# Tuning a nanobody against an NYN domain-containing protein

The nanobody in this story covered a patch of an NYN domain-containing protein made up of a helical stretch, a piece of strand and the loops around them. It was a mixed surface, with tyrosine and leucine side chains exposed among asparagines, lysines and aspartates. Every structure and binding effect described here was computed, and however plausible they look, none was measured.

The target sequence: MIVRNKEQRIVVLVDVQNLYYSAKNLYNSRINFKNLLKLAIQSRNLTRAIAYVIKSDINEKESDFFSAINEAGFEVKEKDLQIFPGGNKKGDWDVGIAMDAIRLGQKVDSVILISGDGDYIPVVNYLQQSLGCLVEIIAFGKTCSKNLIDIADSFTDIENFKKDLLFMKKDANHGYSLPRFTSPLSRNASHKPQLK

The starting nanobody: QVQLQESGGGLVQAGGSLRLSCAASGSTSSIDFTGWYRQAPGKQRELVAVIGGSETTYADSVKGRFTISRDNAKNTVYLQMDSLRPEDTAVYYCNAVRLSSPPQDYWGQGTQVTVSS

Computed backbone of the complex, before any changes:
């Protein structure tokens, strides 16, 4: 297991959409990003915390969501979502997160990647083998790539901290947006419904 | 690409039952979650039930009355709705999610369920 101490320099990188869809579909719940960051830091020396989000549409609920993440202590990086004919979404952060992990990994002892997506396995290997970083994964165990868990220096399963990290809509004052309309839902078939 | 087609909606008296079907076509082998959402007039779309792998998730308002199930041979997900109430009146949408980057989120056109008192 890895050794953690207060002098370790860390960076926290959050794949927000990966977590959002898992929390919603597994537990009908939302993420408490303030508590997530606190869990990730564990009294260590945080250099940067970056949350990567994809804008699907600009409305009150999405703005409240991004503001809540920023108020939790994350720098928010946004990328526009493109919806092509046929409903396919384009616009992902995979390469951007990987490049930031490499760039920032040169300056830290541990990279904390908060995502279950197995597409990060190559950058995890690079950080460990070429930069000598510890790579810590925080994700939902039920939807996390098993191979990603296997190669990580540490894996923290969000499902073991549901009380602290997950909340229902009725508790919206602990996270983002109150239970109200998420978006106009009567658009054409190419429309992607807004997340609550 | 994934296309979803709902069927089975209609008008039913309170206490009655309906079964909704969602037939999926296209690249369905990579789907992580399939489920049902509903939207009543003047309300936000809300989760009803979701199935993924061996896991099922239900909104509190439907637990014990609704059952989600899947037939992999037909690429079809069902929502059995029992003990229906007027409050269940809504457009019901099938949803499928692939946890890629970005997550892919597919929706059907919706099917109307109306529960008369």
């Amino acid at each position: 297991m890895i050794v953690r101490n207060k002098e370790q320099r860390i960076v926290v990188l959050v794949d927000v959409q990966n977590l959002y869809y898992s929390a919603k579909n597994l537990y009908n719940s939302r993420i408490n990003f303030k508590n997530l960051l606190k869990l990730a830091i564990q009294s260590r020396n945080l250099t940067r915390a970056i949350a990567y989000v994809i804008k699907s549409d600009i409305n009150e609920k999405e703005s409240d969501f991004f503001s809540a993440i920023n108020e939790a202590g994350f720098e928010v990086k946004e990328k526009d979502l493109q919806i092509f004919p046929g409903g396919n979404k384009k616009g992902d952060w995979d390469v951007g997160i990987a490049m930031d992990a490499i760039r920032l990994g040169q300056k830290v002892d541990s990279v904390i990647l908060i995502s279950g997506d197995g597409d990060y396995i190559p950058v995890v290997n690079y950080l460990q083998q070429s930069l000598g970083c510890l790579v810590e994964i925080i994700a939902f165990g039920k939807t996390c790539s098993k191979n990603l868990i296997d190669i990580a220096d540490s894996f923290t399963d969000i499902e073991n901290f549901k009380k602290d990290l997950l909340f229902m809509k009725k508790d919206a004052n602990h996270g983002y947006s109150l239970p109200r309309f998420t978006s106009p839902l009567s658009r054409n078939a190419s429309h992607k419904p807004q997340l609550k | 690409q994934v296309q979803l087609q709902e069927s089975g909606g209609g008008l039913v008296q309170a206490g009655g039952s309906l079964r909704l079907s969602c037939a999926a076509s296209g690249s369905t082998s990579s789907i992580d979650f399939t489920g049902w959402y509903r939207q009543a007039p003047g309300k936000q779309r809300e989760l009803v039930a979701v199935i993924g792998g061996s896991e099922t998730t239900y909104a509190d308002s439907v637990k014990g009355r609704f059952t989600i199930s899947r037939d992999n041979a037909k690429n079809t997900v069902y929502l059995q709705m029992d003990s229906l109430r007027p409050e269940d009146t809504a457009v019901y949408y099938c949803n499928a999610v692939r946890l890629s980057s970005p997550p892919q989120d597919y929706w059907g056109q919706g099917t109307q369920v109306t529960v008369s008192s």

Residues are numbered sequentially along each chain, with no antibody numbering scheme. At the start, the nanobody's F33, V50 and T57 gathered around the target's N25 and L26. Its third binding loop, CDR3, lay across the target's Y21 and reached K89 and T143. Each round altered the best design so far, called the parent sequence.

## Round 1: F33M+E55T+P103L

The F33M+E55T+P103L variant's predicted engagement with the target faded sharply. In the parent sequence, F33 packed against the target's N25, L26 and T143, E55 formed a salt bridge with its K142, and P103 rested on its Q17 and Y21. The variant could not be placed reliably on the target. Losing a flat ring, a charge pair or proline's backbone restraint might each have mattered, and this round could not separate them.

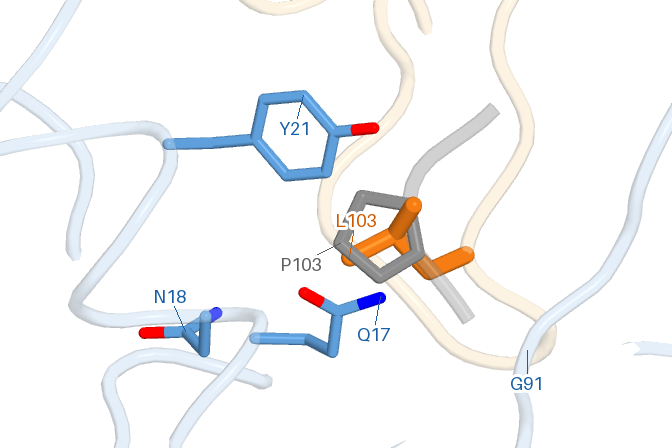
P103L near the target's Q17, N18, Y21 and G91, with the old side chain in gray, the new one in orange and target residues in blue. Throughout, dashed lines are the polar contacts of just the one model drawn; the description keeps to bonds found in a majority of the models.

## Round 2: E55T

For E55T alone, the computed call was better. The short, neutral threonine gave up the salt bridge and only grazed the target's L26 and K142, while the nanobody's framework residue Q44 gained a hydrogen bond to the target's K169.

Exposed salt bridges often contribute little, because both charges are already well served by water, and this one was apparently dispensable. The local contacts did not explain the gain, though. The result also pointed to F33M, P103L or the combination as the trouble in round 1. E55T was carried forward.

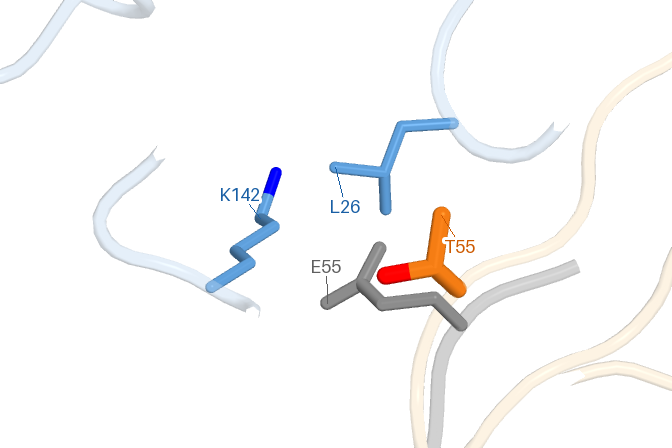
E55T beside the target's L26 and K142.

## Round 3: A59L

Modeling suggested that, with A59L, the nanobody lost affinity for the target. Alanine had just brushed the target's N28, and leucine found no stable contact at all. The nanobody shifted: its Y37 gained a hydrogen bond to the target's K24, but the Q44 bond to K169 disappeared, as did the packing of L47 on N28 and T57 on L26. Extra bulk at this polar edge seems to have disturbed the neighbors, and A59 stayed.

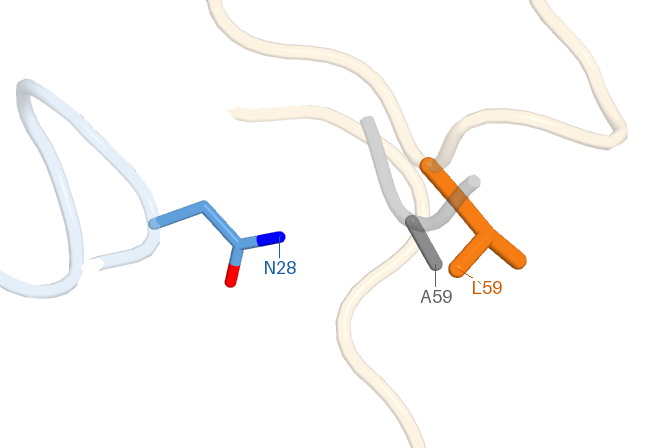
A59L next to the target's N28.

## Round 4: L99H

The L99H variant was predicted to bind far less strongly than the parent sequence. L99, in CDR3, had packed against the target's T143, and with histidine there no dependable binding pose emerged. A flat, polar ring may have been a poor substitute for a branched hydrocarbon at this spot. Leucine was kept.

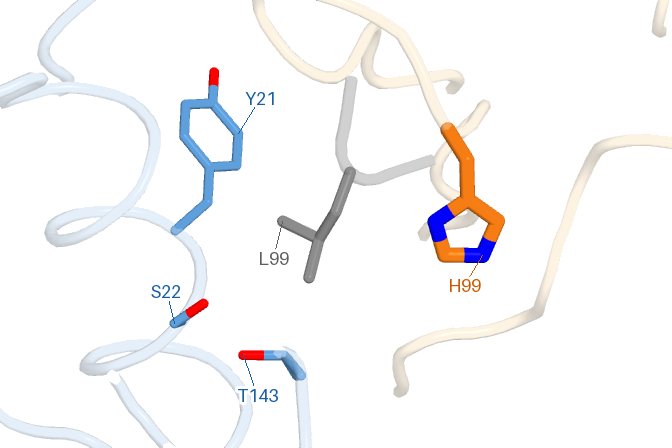
L99H laid onto the earlier design's pose, with the target's Y21, S22 and T143.

## Round 5: L99F+P103G+Q104N

With L99F+P103G+Q104N, modeled engagement fell steeply. The changes touched L99's contact with the target's T143, P103's seat on Q17 and Y21, and Q104's hydrogen bond to the backbone of K89. No convincing complex formed. Another ring at position 99 echoed round 4, but glycine could also have loosened the loop, and the shorter asparagine might not have reached its partner.

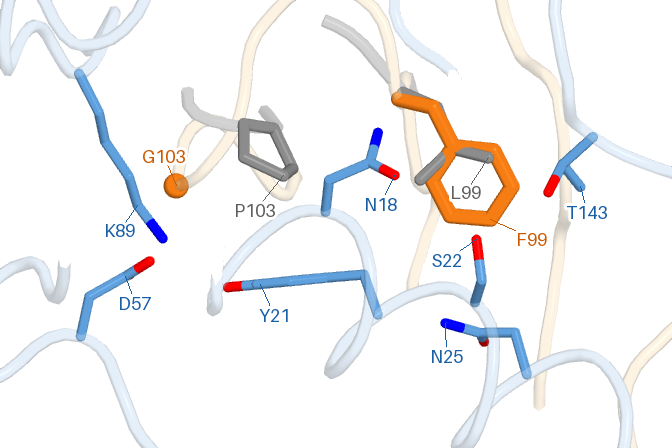
L99F and P103G laid onto the earlier design's pose, near target residues including N18, Y21, K89 and T143.

## Round 6: T57S+P102S+P103L

The prediction for T57S+P102S+P103L came out far worse. The nanobody's T57 had hydrogen-bonded to the backbone of the target's N25 and L26 while packing on L26 and Y27. P102 lay against the target's I54, K89 and K90, with P103 on Q17 and Y21. Serine keeps threonine's hydroxyl but lacks its methyl group, and removing consecutive prolines frees a loop considerably. Either could explain why the variant had no settled position.

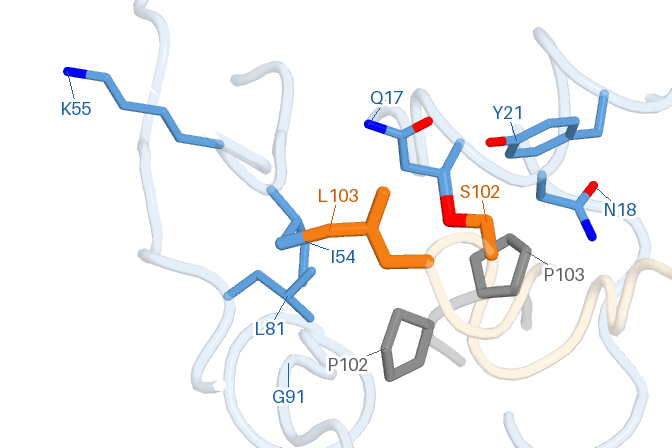
P103L and P102S near target residues including Q17, Y21 and I54.

## Round 7: T55E+T57S+D105K

Modeling indicated that T55E+T57S+D105K cost the nanobody much of its affinity, leaving no trustworthy pose. T55E undid round 2, and T57S again trimmed the residue that held the target's backbone. D105 had packed on the target's Y21 and formed a salt bridge with K89, though it also sat near the target's like-charged D57. Lysine would have turned the attraction to K89 into repulsion, one of several possible causes.

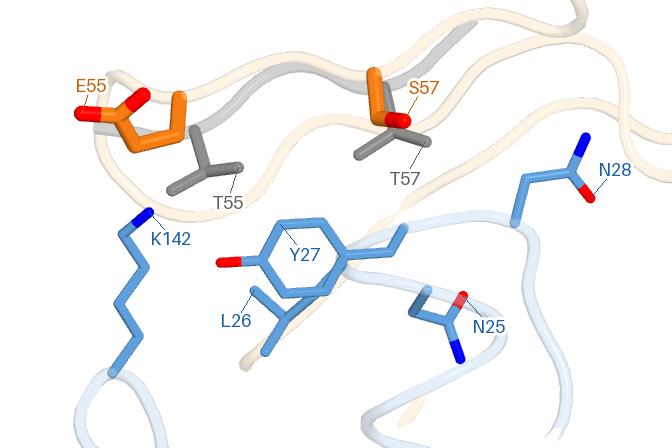
T57S and T55E laid onto the earlier design's pose, with the target's N25, L26, Y27, N28 and K142.

## Round 8: F33W+V50M+S101Q

The F33W+V50M+S101Q variant was expected to bind much more weakly than the parent sequence. F33 and V50 had both pressed on the target's N25, while S101 touched its D94 and hydrogen-bonded to D117. Every replacement was larger, so crowding was a reasonable suspect, but without a reliable structure it could not be located.

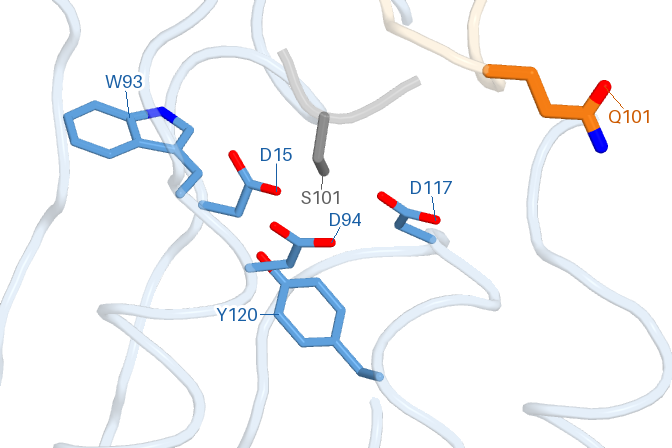
S101Q laid onto the earlier design's pose, near target residues including W93, D94 and D117.

## Round 9: F33S+P102Y+D105A

Under F33S+P102Y+D105A, computed engagement largely fell away, and the nanobody found no clear placement. Serine removed the ring that had covered the target's N25, L26 and T143, and alanine removed the charge that had paired with its K89. Tyrosine, meanwhile, put a large ring where a compact proline had met the target's I54, K89 and K90. The blame could not be divided.

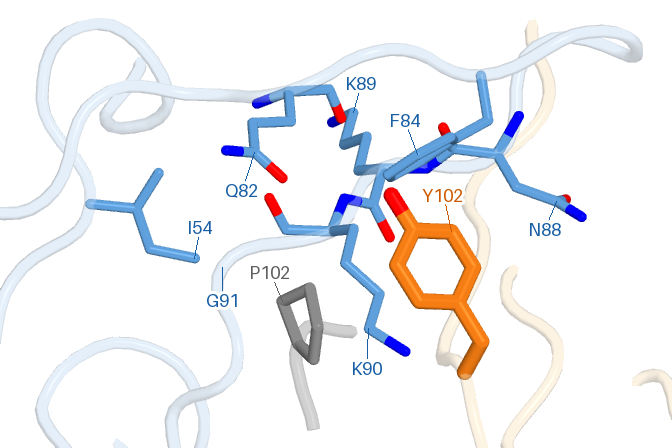
P102Y laid onto the earlier design's pose, near target residues including I54, K89 and K90.

## Round 10: T55I+P103V+D105W

For T55I+P103V+D105W, the modeled verdict was far worse. T55 had made little contact, but P103 and D105 both lay on the target's Y21, and D105 also paired with K89. The more hydrophobic variant produced no credible complex. Such side chains help only where they fit, and these may have suited Y21's polar surroundings poorly.

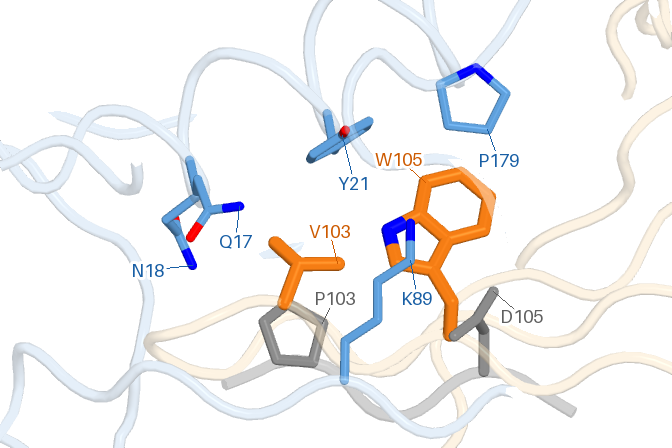
D105W and P103V near the target's Q17, N18, Y21, K89 and P179.

## Round 11: F33Y+S100N+D105Q

Modeling suggested a large loss of affinity after F33Y+S100N+D105Q, with no well-defined pose. The changes looked mild. Tyrosine added a hydroxyl to the ring facing the target's N25, L26 and T143, and asparagine replaced a serine that only skimmed its D117. Glutamine stayed polar but could not form a salt bridge with K89. Together, even these substitutions were apparently too much.

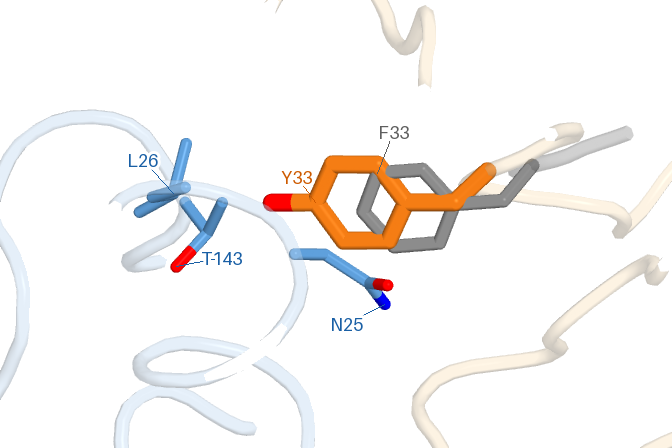
F33Y facing the target's N25, L26 and T143.

## Round 12: T57S+P103Q+Q104K

The T57S+P103Q+Q104K variant bound far less strongly than the parent sequence in the prediction. It altered the hold on the target's N25 and L26, the packing on its Q17 and Y21, and the bond to its K89 backbone, and no firm pose remained. Both T57 and P103 had been changed in earlier failures, so this said little about lysine at position 104.

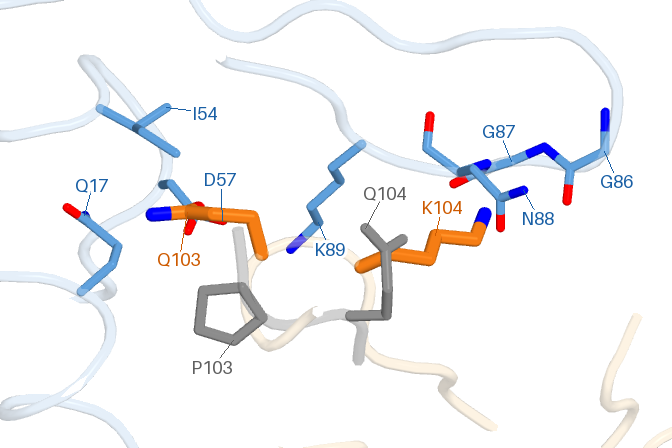
P103Q and Q104K laid onto the earlier design's pose, near target residues including Q17, N88 and K89.

## Round 13: Y106F

The Y106F variant's predicted engagement held about steady. Y106 had only glanced off the target's N88, and phenylalanine made no lasting contact. The hydroxyl seemed to contribute little at this fringe of the interface. With nothing clearly gained, the parent sequence stayed as it was.

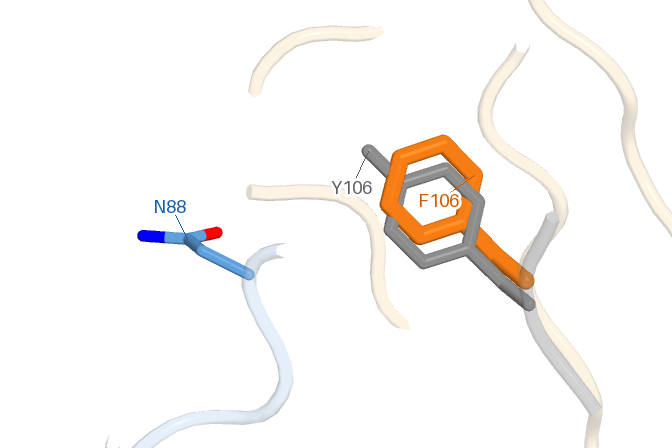
Y106F near the target's N88.

## Round 14: T55W+T57L+P103L

The computed call on T55W+T57L+P103L was much worse, and the nanobody could not be positioned with confidence. Leucine has no hydroxyl to offer the backbone of the target's N25 and L26, and tryptophan added considerable bulk close by, where T55 had lightly met L26 and K142. P103 was also removed from its place on Q17 and Y21, so the cause remained ambiguous.

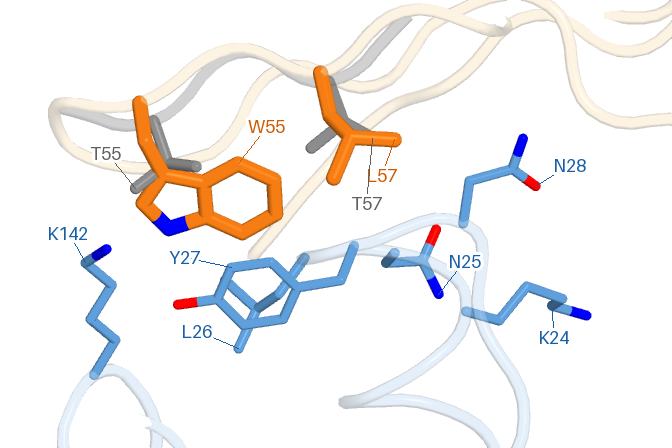
T57L and T55W laid onto the earlier design's pose, near target residues including N25, L26, Y27 and K142.

## Round 15: T55K+P102Q+D105E

Modeling suggested that the nanobody gained affinity with T55K+P102Q+D105E. Where threonine had hardly reached the target, K55 packed on its L26, Y27 and K142 and hydrogen-bonded to the L26 backbone. Lysine's long hydrocarbon stem and charged tip can do both jobs, here despite a like charge nearby. Q102 left the target's I54 and K89 to lie along K90, G91 and D92, bonding to the G91 backbone. E105 kept the packing on the target's Y21 and added a hydrogen bond to it, with neither the K89 salt bridge nor the close approach to D57.

The pose shifted too. The nanobody's L99 now packed on Y21 and its Y106 on N88, while Q44 lost K169, T57 lost Y27 and P103 lost Q17. Longer polar side chains plausibly reached partners that the shorter ones could not, though no single change could take the credit. All three were carried forward.

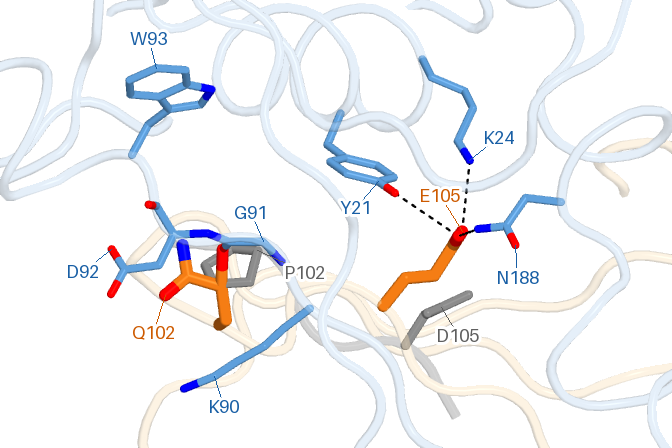
P102Q and D105E near target residues including Y21, K90, G91 and D92.

## Round 16: L99Y

The L99Y variant was predicted to bind far more weakly than the new parent sequence. L99 had packed on the target's Y21 and T143, with its backbone hydrogen-bonded to N18, and tyrosine left no reliable pose. Histidine and tyrosine had now each failed alone, and phenylalanine in combination. This suggested a space that suited leucine's shape but not a rigid ring.

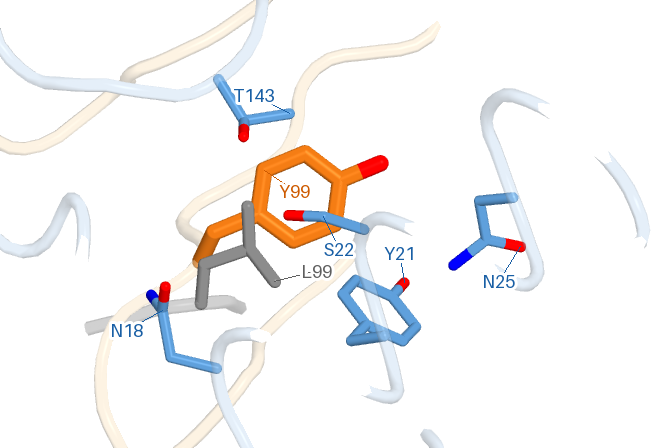
L99Y among the target's N18, Y21, S22, N25 and T143.

## Round 17: Q102K+E105I+Y106L

With Q102K+E105I+Y106L, expected engagement dropped sharply and no convincing complex appeared. Q102 had bonded to the backbone of the target's G91, E105 had bonded to its Y21, and Y106 had packed on N88. Isoleucine's side chain cannot hydrogen-bond, lysine brought a positive charge near the target's K90, and leucine removed a ring. Any of these might have undone the fit.

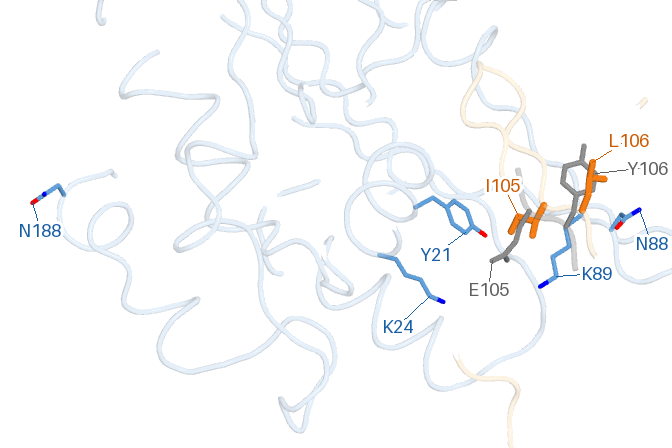
E105I and Y106L near target residues including Y21, K24, N88 and K89.

## Round 18: S100R+Q104K+Y106F

For S100R+Q104K+Y106F, the predicted call was better. S100 had barely reached the target's D117 and D119, whereas R100 formed a salt bridge with D117. Q104 had packed on the target's Y21, and K104 extended that contact to Q17. F106 no longer held N88. As the pose adjusted, the nanobody's T57 regained Y27, while L99 lost Y21 and Q102 lost K90.

A long, positive side chain suits this acidic loop, and Y106F had been neutral on an earlier parent sequence. S100R and Q104K were therefore the likelier contributors, though neither was tested alone. All three changes were kept.

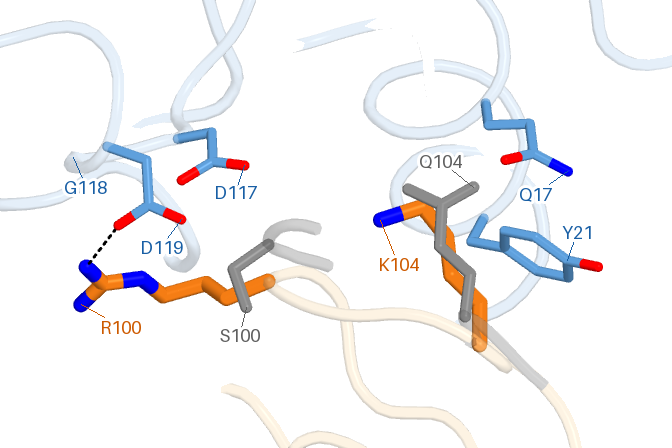
Q104K and S100R with the target's Q17, Y21, D117, G118 and D119.

## What this target wants from a binder

The best design came from round 18 and differed from the start by E55K+S100R+P102Q+Q104K+D105E+Y106F. It was predicted to bind far better than the starting nanobody, with a confidently modeled interface.

The final sequence: QVQLQESGGGLVQAGGSLRLSCAASGSTSSIDFTGWYRQAPGKQRELVAVIGGSKTTYADSVKGRFTISRDNAKNTVYLQMDSLRPEDTAVYYCNAVRLRSQPKEFWGQGTQVTVSS

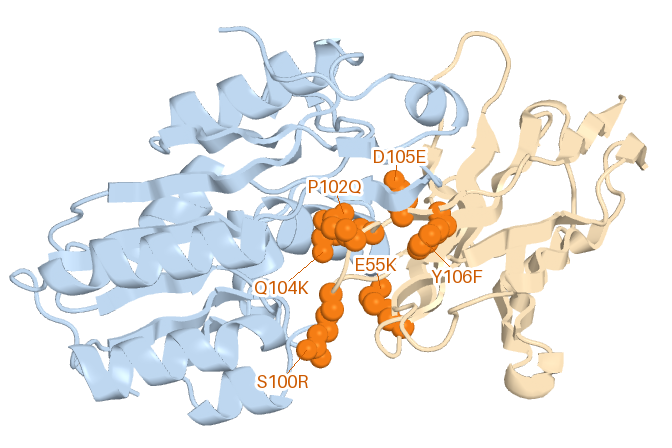
The final complex, with the target in pale blue, the nanobody in pale orange and side chains that differ from the start as orange spheres.

The predictions favored a close fit around the target's N25, L26 and Y27. On the nanobody, that meant a phenyl ring at 33, a compact valine at 50, and side chains at 55 and 57, lysine and threonine, that could both pack and hydrogen-bond to the target's backbone. Framework residues Y37 and L47 extended this patch to K24 and N28.

In CDR3, the models favored leucine at 99 against the target's T143, surrounded by long polar side chains. R100 paired with the target's D117, and Q102 bonded to Q17 while lying on G91 and D92. The target's Y21 was covered by V97, K104 and E105, the last hydrogen-bonding to both Y21 and T182.

The clearest things to avoid were rings at nanobody position 99 and leucine's extra bulk at 59. Every variant that replaced F33, T57 or P103, or took the acid away from 105, also fared far worse in the models, although those changes never came alone. The starting salt bridge to the target's K142 and the later one to K89 both appeared expendable. Overall, the predictions favored keeping the snug core and reaching outward with polar side chains over adding hydrophobic bulk.